Substitutions in an antibody Fv directed at an ArsR family regulator

A lysine at the start of a helix, close to the N-terminus, is the most distinctive residue of this site on a bacterial ArsR family transcriptional regulator. Its side chain offers both a positive charge and a hydrocarbon stem to the binder, an antibody Fv. All structures and outcomes here come from computation, and no affinity has been measured.

Target: MNKGELRLVTFFKLLGDESKFKIVSALKNGEKCVCVIYKELGLDQTLVSHHLSALKKIGLINGRKTGRWVYYSLNKGAFKEIEDIYGDILGVKSMKEVQSINCADKD

Starting heavy (VH) and light (VL) chains: VH: EVQLVESGGGLVQPGGSLRLSCAASGFTLSDYDMHWVRQATGKGLEWVSGIDDGDKPSYPDSVKGRFTISRENAKNSLYLQMNSLRAGDTAVYYCAREDFDPGPPDQGKEVWGQGTTVTVSS VL: DIQMTQSPSTLSASVGDRVTITCRASQSVYSFLAWYQQKPGKAPKLLIYKASNLESGVPSRFSGSGSGTEFTLTISSLQPDDFATYYCKQDLDPWTFGQGTKVEIK

Predicted complex (target, then binder):
Amino acid sequence: MNKGELRLVTFFKLLGDESKFKIVSALKNGEKCVCVIYKELGLDQTLVSHHLSALKKIGLINGRKTGRWVYYSLNKGAFKEIEDIYGDILGVKSMKEVQSINCADKD
Amino acid sequence: EVQLVESGGGLVQPGGSLRLSCAASGFTLSDYDMHWVRQATGKGLEWVSGIDDGDKPSYPDSVKGRFTISRENAKNSLYLQMNSLRAGDTAVYYCAREDFDPGPPDQGKEVWGQGTTVTVSS
Amino acid sequence: DIQMTQSPSTLSASVGDRVTITCRASQSVYSFLAWYQQKPGKAPKLLIYKASNLESGVPSRFSGSGSGTEFTLTISSLQPDDFATYYCKQDLDPWTFGQGTKVEIK
């Protein structure tokens, strides 16, 4: 696999986790601190902090430090790149028209 | 400290063979994608081989079938076996470690060796 | 293979000048692009990775921009240490380099 394919696989592995998906969805409308995120989602604060760290490490979210607080937001550029890679590899326009074959007849 | 040191360059006749070595220190070579890049005098950089962390090699058409990349984990070393050498293979050969992607940027930085010179001449 | 075309091939500049080098890919490489500096007799030195990220220890006068097929390396105020040859490299698959841009003293 090339680096684009690997990045797409990593993205799917991360967002295949329901809790990480919910965190990303909660950030769609603006930045939030960890306390807002875990309360909105009804998730354990330690779990949310670990998920935010994993998402930041891969570059899907940014952290902005203000005093003792960190505000998290989506990295729109990273999501745009994932969208472009997905479109090229798995998007409908990248799929060939179905050609009928008979595996049982050709064995 | 992370370091790559190439060796094994020298003068060889056309049609001859040479094996380049790249000794790694400060990291486990088999954890990284590794590359060979060459540069003829006064020319640009040319990628000539890569090997991934699953030991899958790759080559451009210009060297495919003539060059073989390999590594030896016990010696923490990367190799380039060059066969059927031509005048056009004359160059400085660099060993390079690719960074982790998408891993932490400071954990797996790209590293280059100093190069070793191969001269193919009668 | 993905072909990388740099322009210009040679650039004459004075200390203090803003220098811009461009790199064009034959197909999209997304952000999988790096910029290198090379001085004679030395290995290439990484300046910019993933199109726009400054490598640790590289002066802030260097910056990279672009995505897809068009990329730019900018030196905001050229210094004496910056006279060198610059290469772009795509690392989507496999590695390919641009032909290089030599930055010379005017």

Numbering is sequential along each chain, and binder residues are marked heavy or light. In the starting model, the lysine, target K3, forms salt bridges with heavy E98, heavy D99 and light D91. Heavy CDR3 also reaches target R7, T10, K57 and I58, while light CDR1 lies against the helical stretch from target E81 to D88. Each mutant is built on, and compared with, the best design so far.

(1) Light Y30F/S31D alters two CDR1 neighbours. Y30 packs against target E81, D84, I85 and D88 and hydrogen-bonds to D88, while S31 hydrogen-bonds to target E81, partly through backbone. The pair is expected to reduce affinity greatly, and no reliable pose emerges. Phenylalanine lacks the hydroxyl and aspartate brings negative charge to an acidic surface, so either could be responsible.

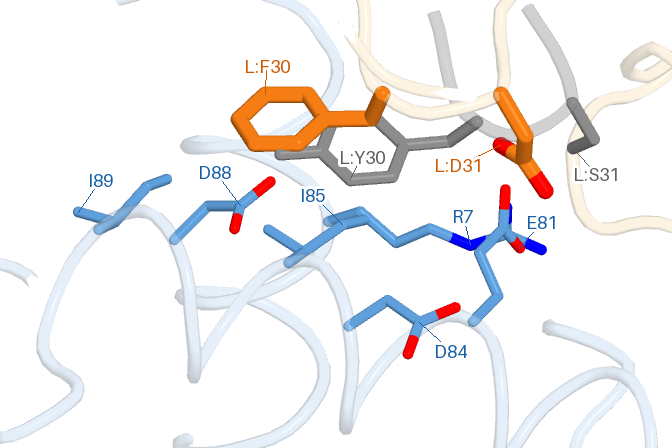
Light Y30F/S31D near target E81, D84, I85 and D88, with old side chains in gray, new ones in orange and target residues in blue. Here and below, any dashes link polar atoms that lie close in one sampled model; the text goes by what most predictions agree on, which may be fewer bonds.

(2) Light D91S removes a CDR3 carboxylate that lies against target K3 and pairs with its charge. The substitution is predicted to be helpful and is carried forward. Serine only grazes K3, which gains a salt bridge to heavy D33 and loses the one to heavy D99. With other acidic partners available, the lysine may be better accommodated by a small, neutral neighbour here.

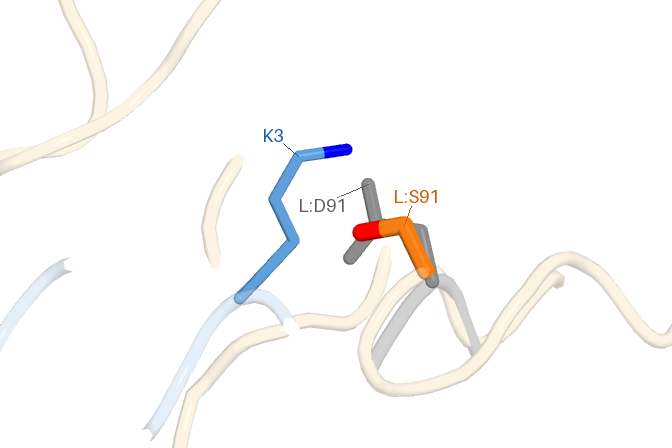
Light D91S beside target K3.

(3) Heavy P102L is combined with light F32I/L92V. At this stage P102 only brushes target R7, F32 rests on target K3, G4 and R7, and L92 lies against target N2 with a backbone-to-backbone hydrogen bond to K3. A large reduction in affinity is expected. The complex cannot be modelled with confidence; losing the flat aromatic ring or the proline's constraint on the loop are plausible causes.

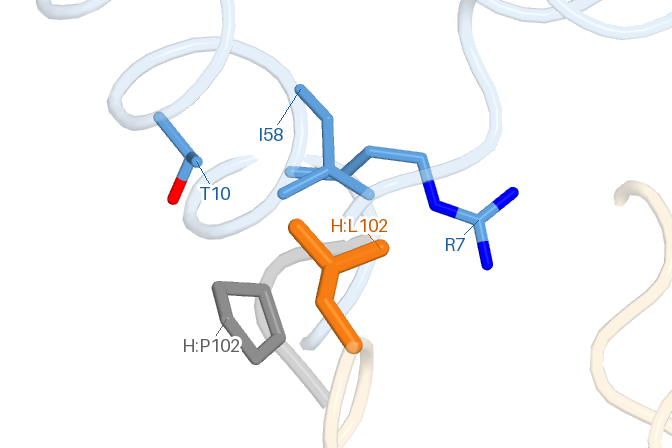
Heavy P102L, laid onto the earlier design's pose, with target R7, T10 and I58.

(4) In heavy D53T/G103W with light P94G, only G103, in CDR3, starts with even a marginal contact, to target I58. This mutant is expected to enhance affinity and becomes the best design so far. The tryptophan packs against I58, while heavy T53 and light G94 make no lasting contact. Added hydrophobic burial is the likeliest explanation, although the substitutions are not tested separately.

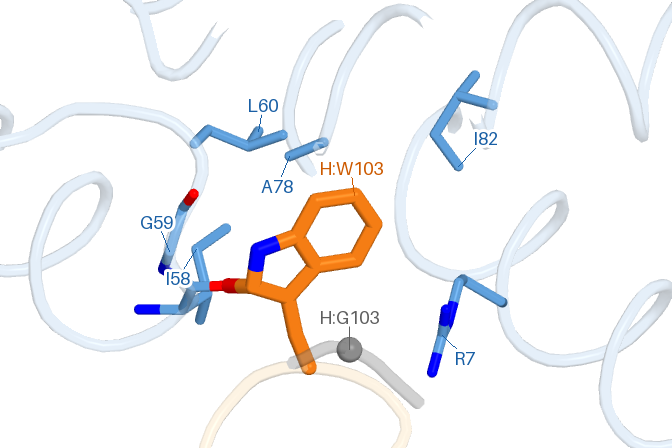
Heavy G103W among target R7, I58, G59 and L60.

(5) Light Y30W/F32Y/L92Y enlarges the residues facing target E81 to D88 (Y30), K3, G4 and R7 (F32), and N2 and K3 (L92). The combination is predicted to be harmful. Y92 adds a hydrogen bond to N2 and more packing, but W30 loses E81 and the D88 hydrogen bond, Y32 keeps only K3, and light S31 no longer bonds to E81. The losses in CDR1 probably outweigh the gains.

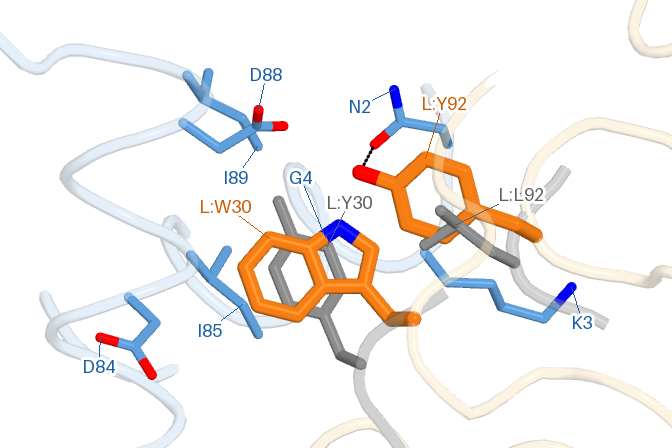
Light Y30W/L92Y with target N2, K3, G4, D84, I85 and D88.

(6) Light Y30G/F32Y strips away the ring lying across target E81, D84, I85 and D88 and adds a hydroxyl to the ring over target K3, G4 and R7. Affinity is expected to fall sharply, and the model finds no dependable pose. Glycine can supply neither the packing nor the side-chain hydrogen bond of Y30, though F32Y may also contribute.

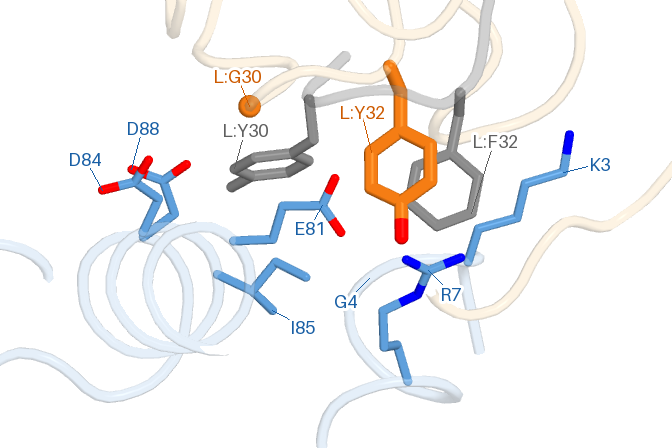
Light Y30G/F32Y with target K3, G4, R7, E81, D84, I85 and D88.

(7) Heavy E98D shortens a CDR3 side chain that forms a salt bridge with target K3. It is predicted to be harmless but brings no gain, so glutamate stays. Aspartate keeps the bridge, heavy D99 regains its own, and heavy F100 loses its packing on K3. The flexible lysine can apparently reach either carboxylate.

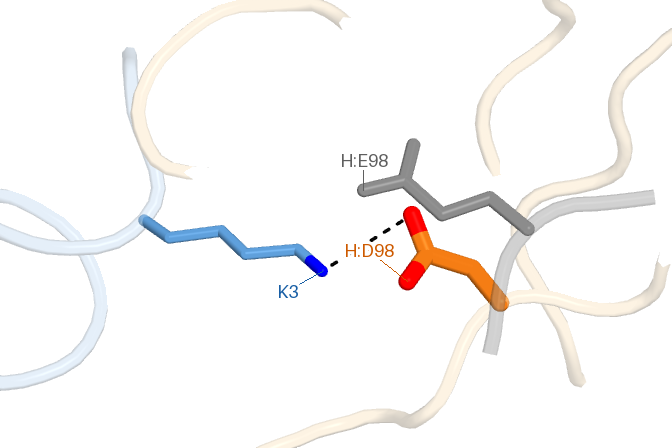
Heavy E98D beside target K3.

(8) Heavy W103L with light Y30R replaces the aromatic residues on target I58 and on the E81 to D88 stretch, respectively. The prediction is strongly harmful, with no trustworthy pose. Arginine might seem suited to an acidic surface, but it may cover target I85 poorly, and the smaller leucine may give up packing as well.

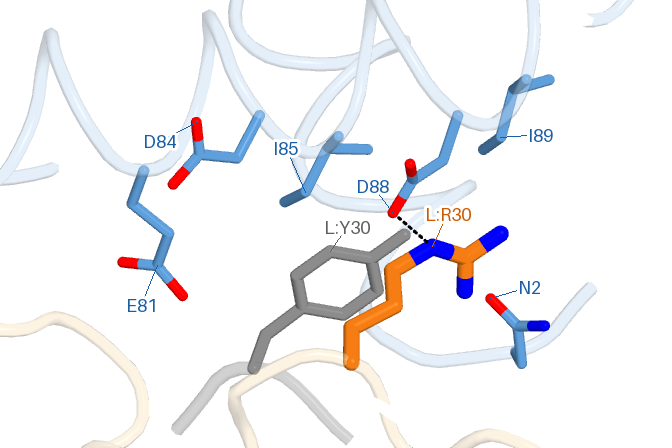
Light Y30R facing target E81, D84, I85 and D88.

(9) Light S31K/D93Q changes the serine hydrogen-bonded to target E81 and the aspartate resting on target N2. This mutant is expected to reduce affinity. Both new residues barely reach those partners, and light Y30 also slips off E81. The lysine forms no salt bridge, suggesting that close fit matters more here than complementary charge.

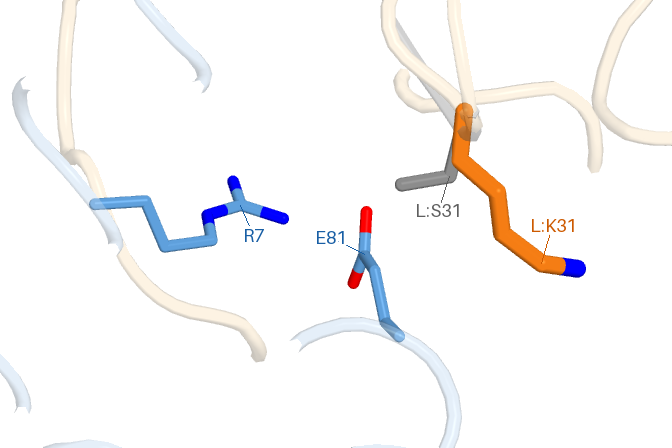
Light S31K near target R7 and E81.

(10) Light Y30H/L92E substitutes the tyrosine on target E81 to D88 and the leucine against target N2 and K3. It is predicted to be very harmful. Histidine retains I85 and the D88 hydrogen bond but loses E81 and D84, and light S31 loses its backbone bond to E81. E92 keeps the leucine's contacts and adds a bond to the backbone of target G4. New polar contacts, including a salt bridge from light K50 to E81, seem unable to replace the tyrosine's broad coverage.

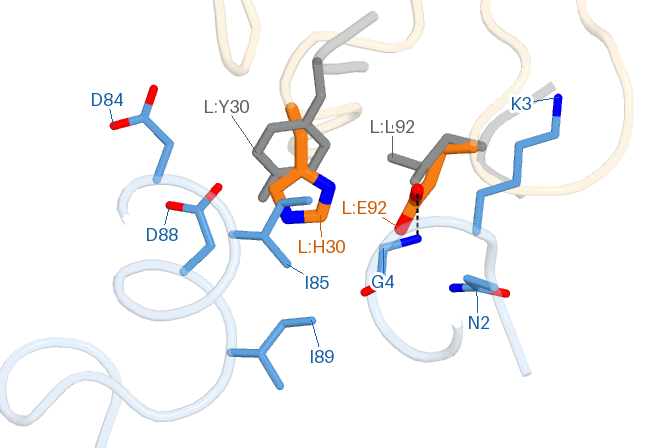
Light Y30H/L92E with target N2, K3, G4, I85 and D88.

(11) Heavy F100S with light L92Y alters a CDR3 ring that packs on target K3 and the leucine beside target N2 and K3. Reduced affinity is expected. S100 makes no stable contact and light F32 loses target G4, although Y92 again extends its contacts. Uncovering the lysine's stem may be costly, but L92Y could share the blame.

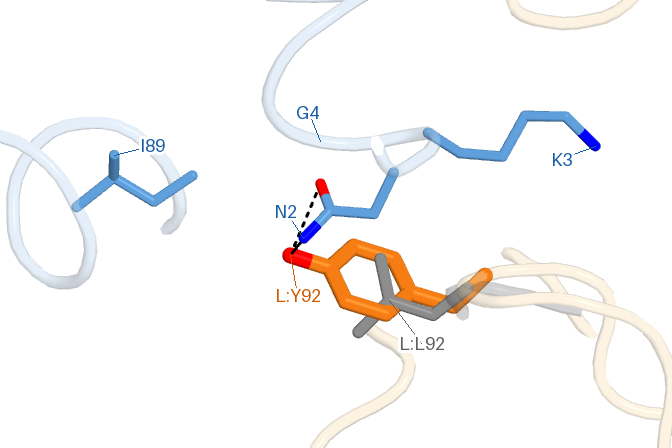
Light L92Y with target N2, K3, G4 and I89.

(12) Heavy D55G removes a CDR2 side chain that has no persistent contact with the target. Expected affinity is essentially unchanged, and the substitution is not kept. Glycine likewise makes no contact, as fits a position outside the interface, although heavy F100 loses its packing on target K3.

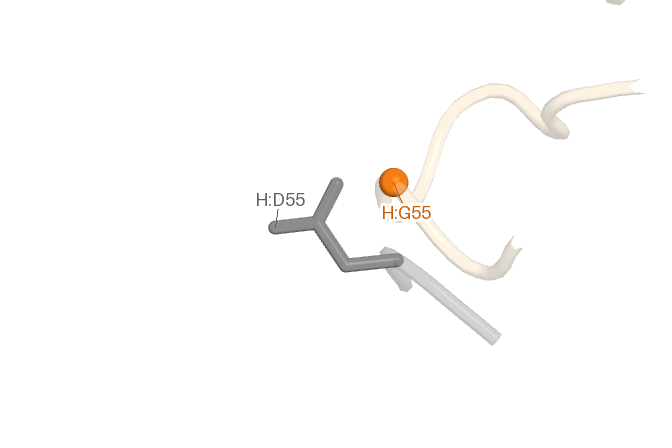
Heavy D55G, with no target residue close enough to be drawn.

(13) Heavy K56I accompanies light S31Y/L92N. K56 grazes target M1, S31 bonds to target E81, and L92 meets target N2 and K3. Together they are predicted to be harmful. I56 is out of contact, N92 adds a bond to the target G4 backbone, and Y31 packs on and bonds to target R7 and E81. Light Y30, however, trades E81 and D84 for target G4 and I89, so the bulkier neighbour may be displacing it.

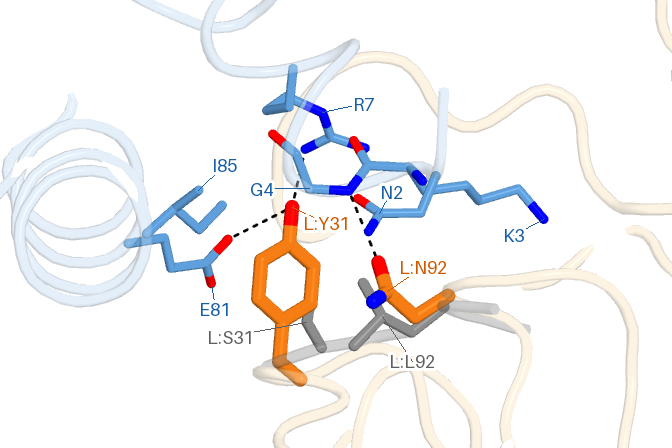
Light S31Y/L92N with target N2, K3, G4, R7 and E81.

(14) Heavy F100W/P104Q enlarges the ring on target K3 and replaces a proline that by now has no steady contact. The pair is expected to enhance affinity and is carried forward. W100 spans target K3 and L6, and Q104 packs against target K57. Elsewhere in heavy CDR3, P102 gains target L6, W103 gains K13 and P105 gains R7. The loop appears to settle more fully along the N-terminal helix, an effect to which either substitution could contribute.

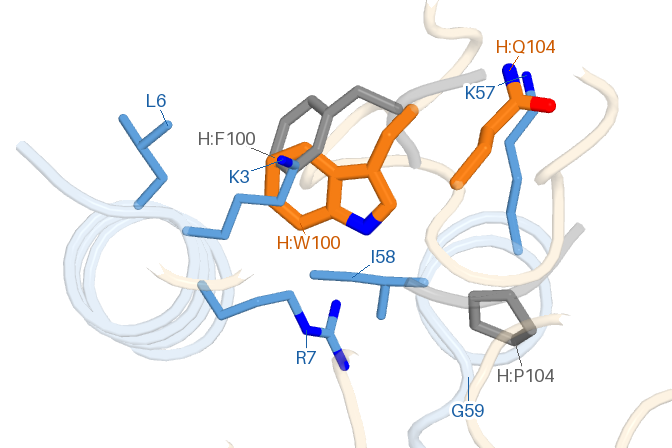
Heavy F100W/P104Q with target K3, L6, R7, K57 and I58.

(15) Light N53S changes a CDR2 residue with no regular partner on the target. It is predicted to be harmless, without benefit, and the best design so far stands. Serine also stays clear of the target, which probably explains the indifference.

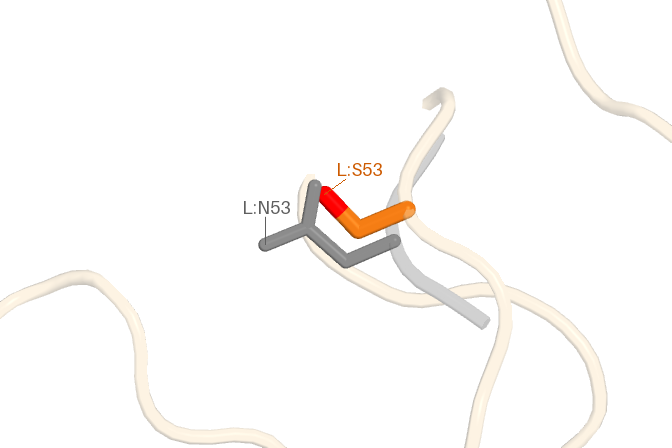
Light N53S, with no target residue near enough to be drawn.

(16) Heavy W100F/W103L shrinks the tryptophan on target K3 and L6 and the one now lying across target T10, K13 and L14. This is expected to reduce affinity. F100 preserves both contacts, whereas L103 keeps only T10. The lost coverage at heavy 103 is therefore the more likely cause.

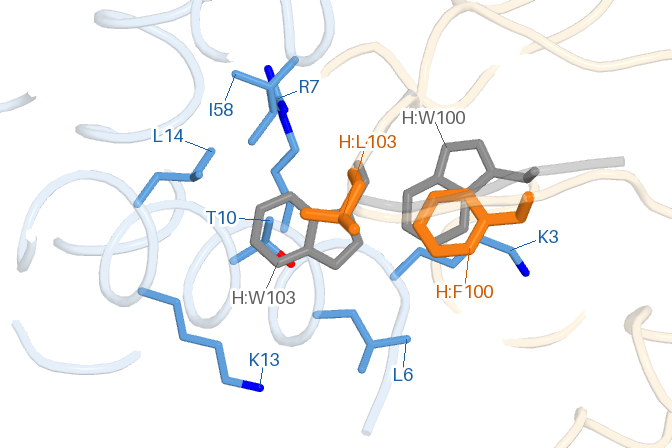
Heavy W100F/W103L with target K3, L6, T10, K13 and L14.

(17) Heavy P102Y is paired with light W95Y. P102 packs on target L6 and T10 and makes a backbone hydrogen bond with R7, while W95 skims target K3. The mutant is predicted to be harmful, and its pose shifts. Y102 packs only on R7, Y95 is out of contact, heavy W100 leaves K3 and L6, and heavy W103 exchanges K13 for R7 and I58. The compact proline may help to position both flanking tryptophans.

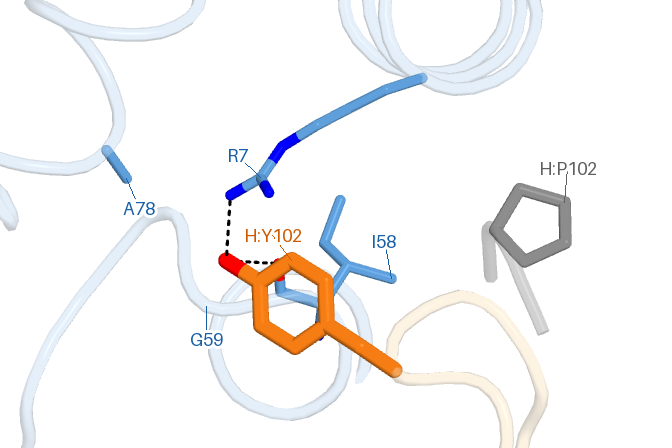
Heavy P102Y, with the old binder laid onto the new pose, near target R7, I58, G59 and A78.

(18) Heavy D106Y with light N53S changes residues in heavy CDR3 and light CDR2, neither in sustained contact with the target. The combination is predicted to be helpful and is retained. Neither new side chain engages the target, and heavy P102 and P105 lose interactions with target R7, so the contacts do not explain the gain. Because N53S alone is neutral, D106Y probably matters, perhaps through loop conformation.

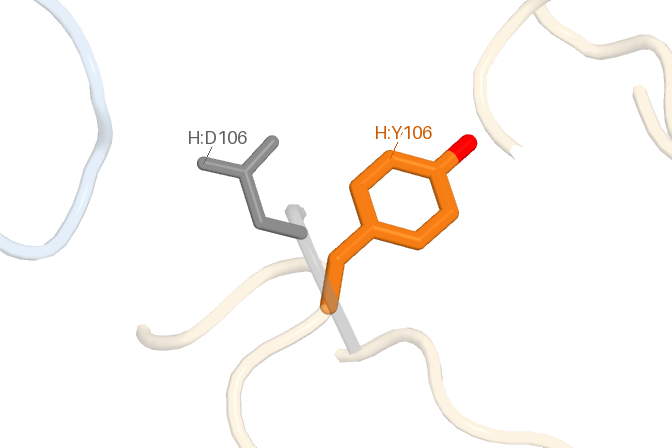
Heavy D106Y, with no target residue within drawing range.

This last mutant is the best overall, with a confidently modelled interface and much higher expected affinity than the starting design. It carries heavy D53T/F100W/G103W/P104Q/D106Y and light N53S/D91S/P94G.

Final design: VH: EVQLVESGGGLVQPGGSLRLSCAASGFTLSDYDMHWVRQATGKGLEWVSGIDTGDKPSYPDSVKGRFTISRENAKNSLYLQMNSLRAGDTAVYYCAREDWDPWQPYQGKEVWGQGTTVTVSS VL: DIQMTQSPSTLSASVGDRVTITCRASQSVYSFLAWYQQKPGKAPKLLIYKASSLESGVPSRFSGSGSGTEFTLTISSLQPDDFATYYCKQSLDGWTFGQGTKVEIK

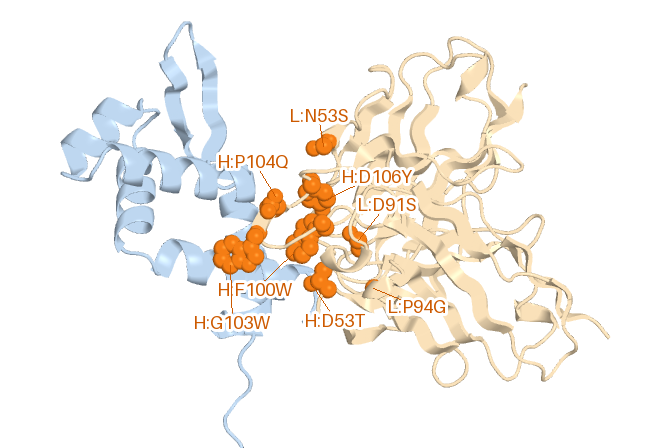
The final complex, with the target in pale blue, the binder in pale orange and side chains that differ from the start as orange spheres.

Against this target, the predictions favor enclosing target K3 with a carboxylate at heavy 98, where glutamate or aspartate serves, aromatic rings at heavy 100 and light 32, and a small, neutral serine at light 91. Light 92 adds a backbone hydrogen bond to the same lysine. Along the N-terminal helix, they favor tryptophans at heavy 100 and 103 with proline at 102, covering target L6, T10, K13 and L14, while heavy Q104, P105 and Q107 meet target K57 and I58. On the acidic stretch from target E81 to D88, the preferred pair is light Y30, for broad packing and a hydrogen bond, and the compact light S31.

The predictions argue against shrinking the aromatic contacts, putting bulk or charge at light 31, or replacing light Y30, light L92 or heavy P102 merely to gain contacts. These cautions rest on combined substitutions, so the cost of each one alone remains uncertain.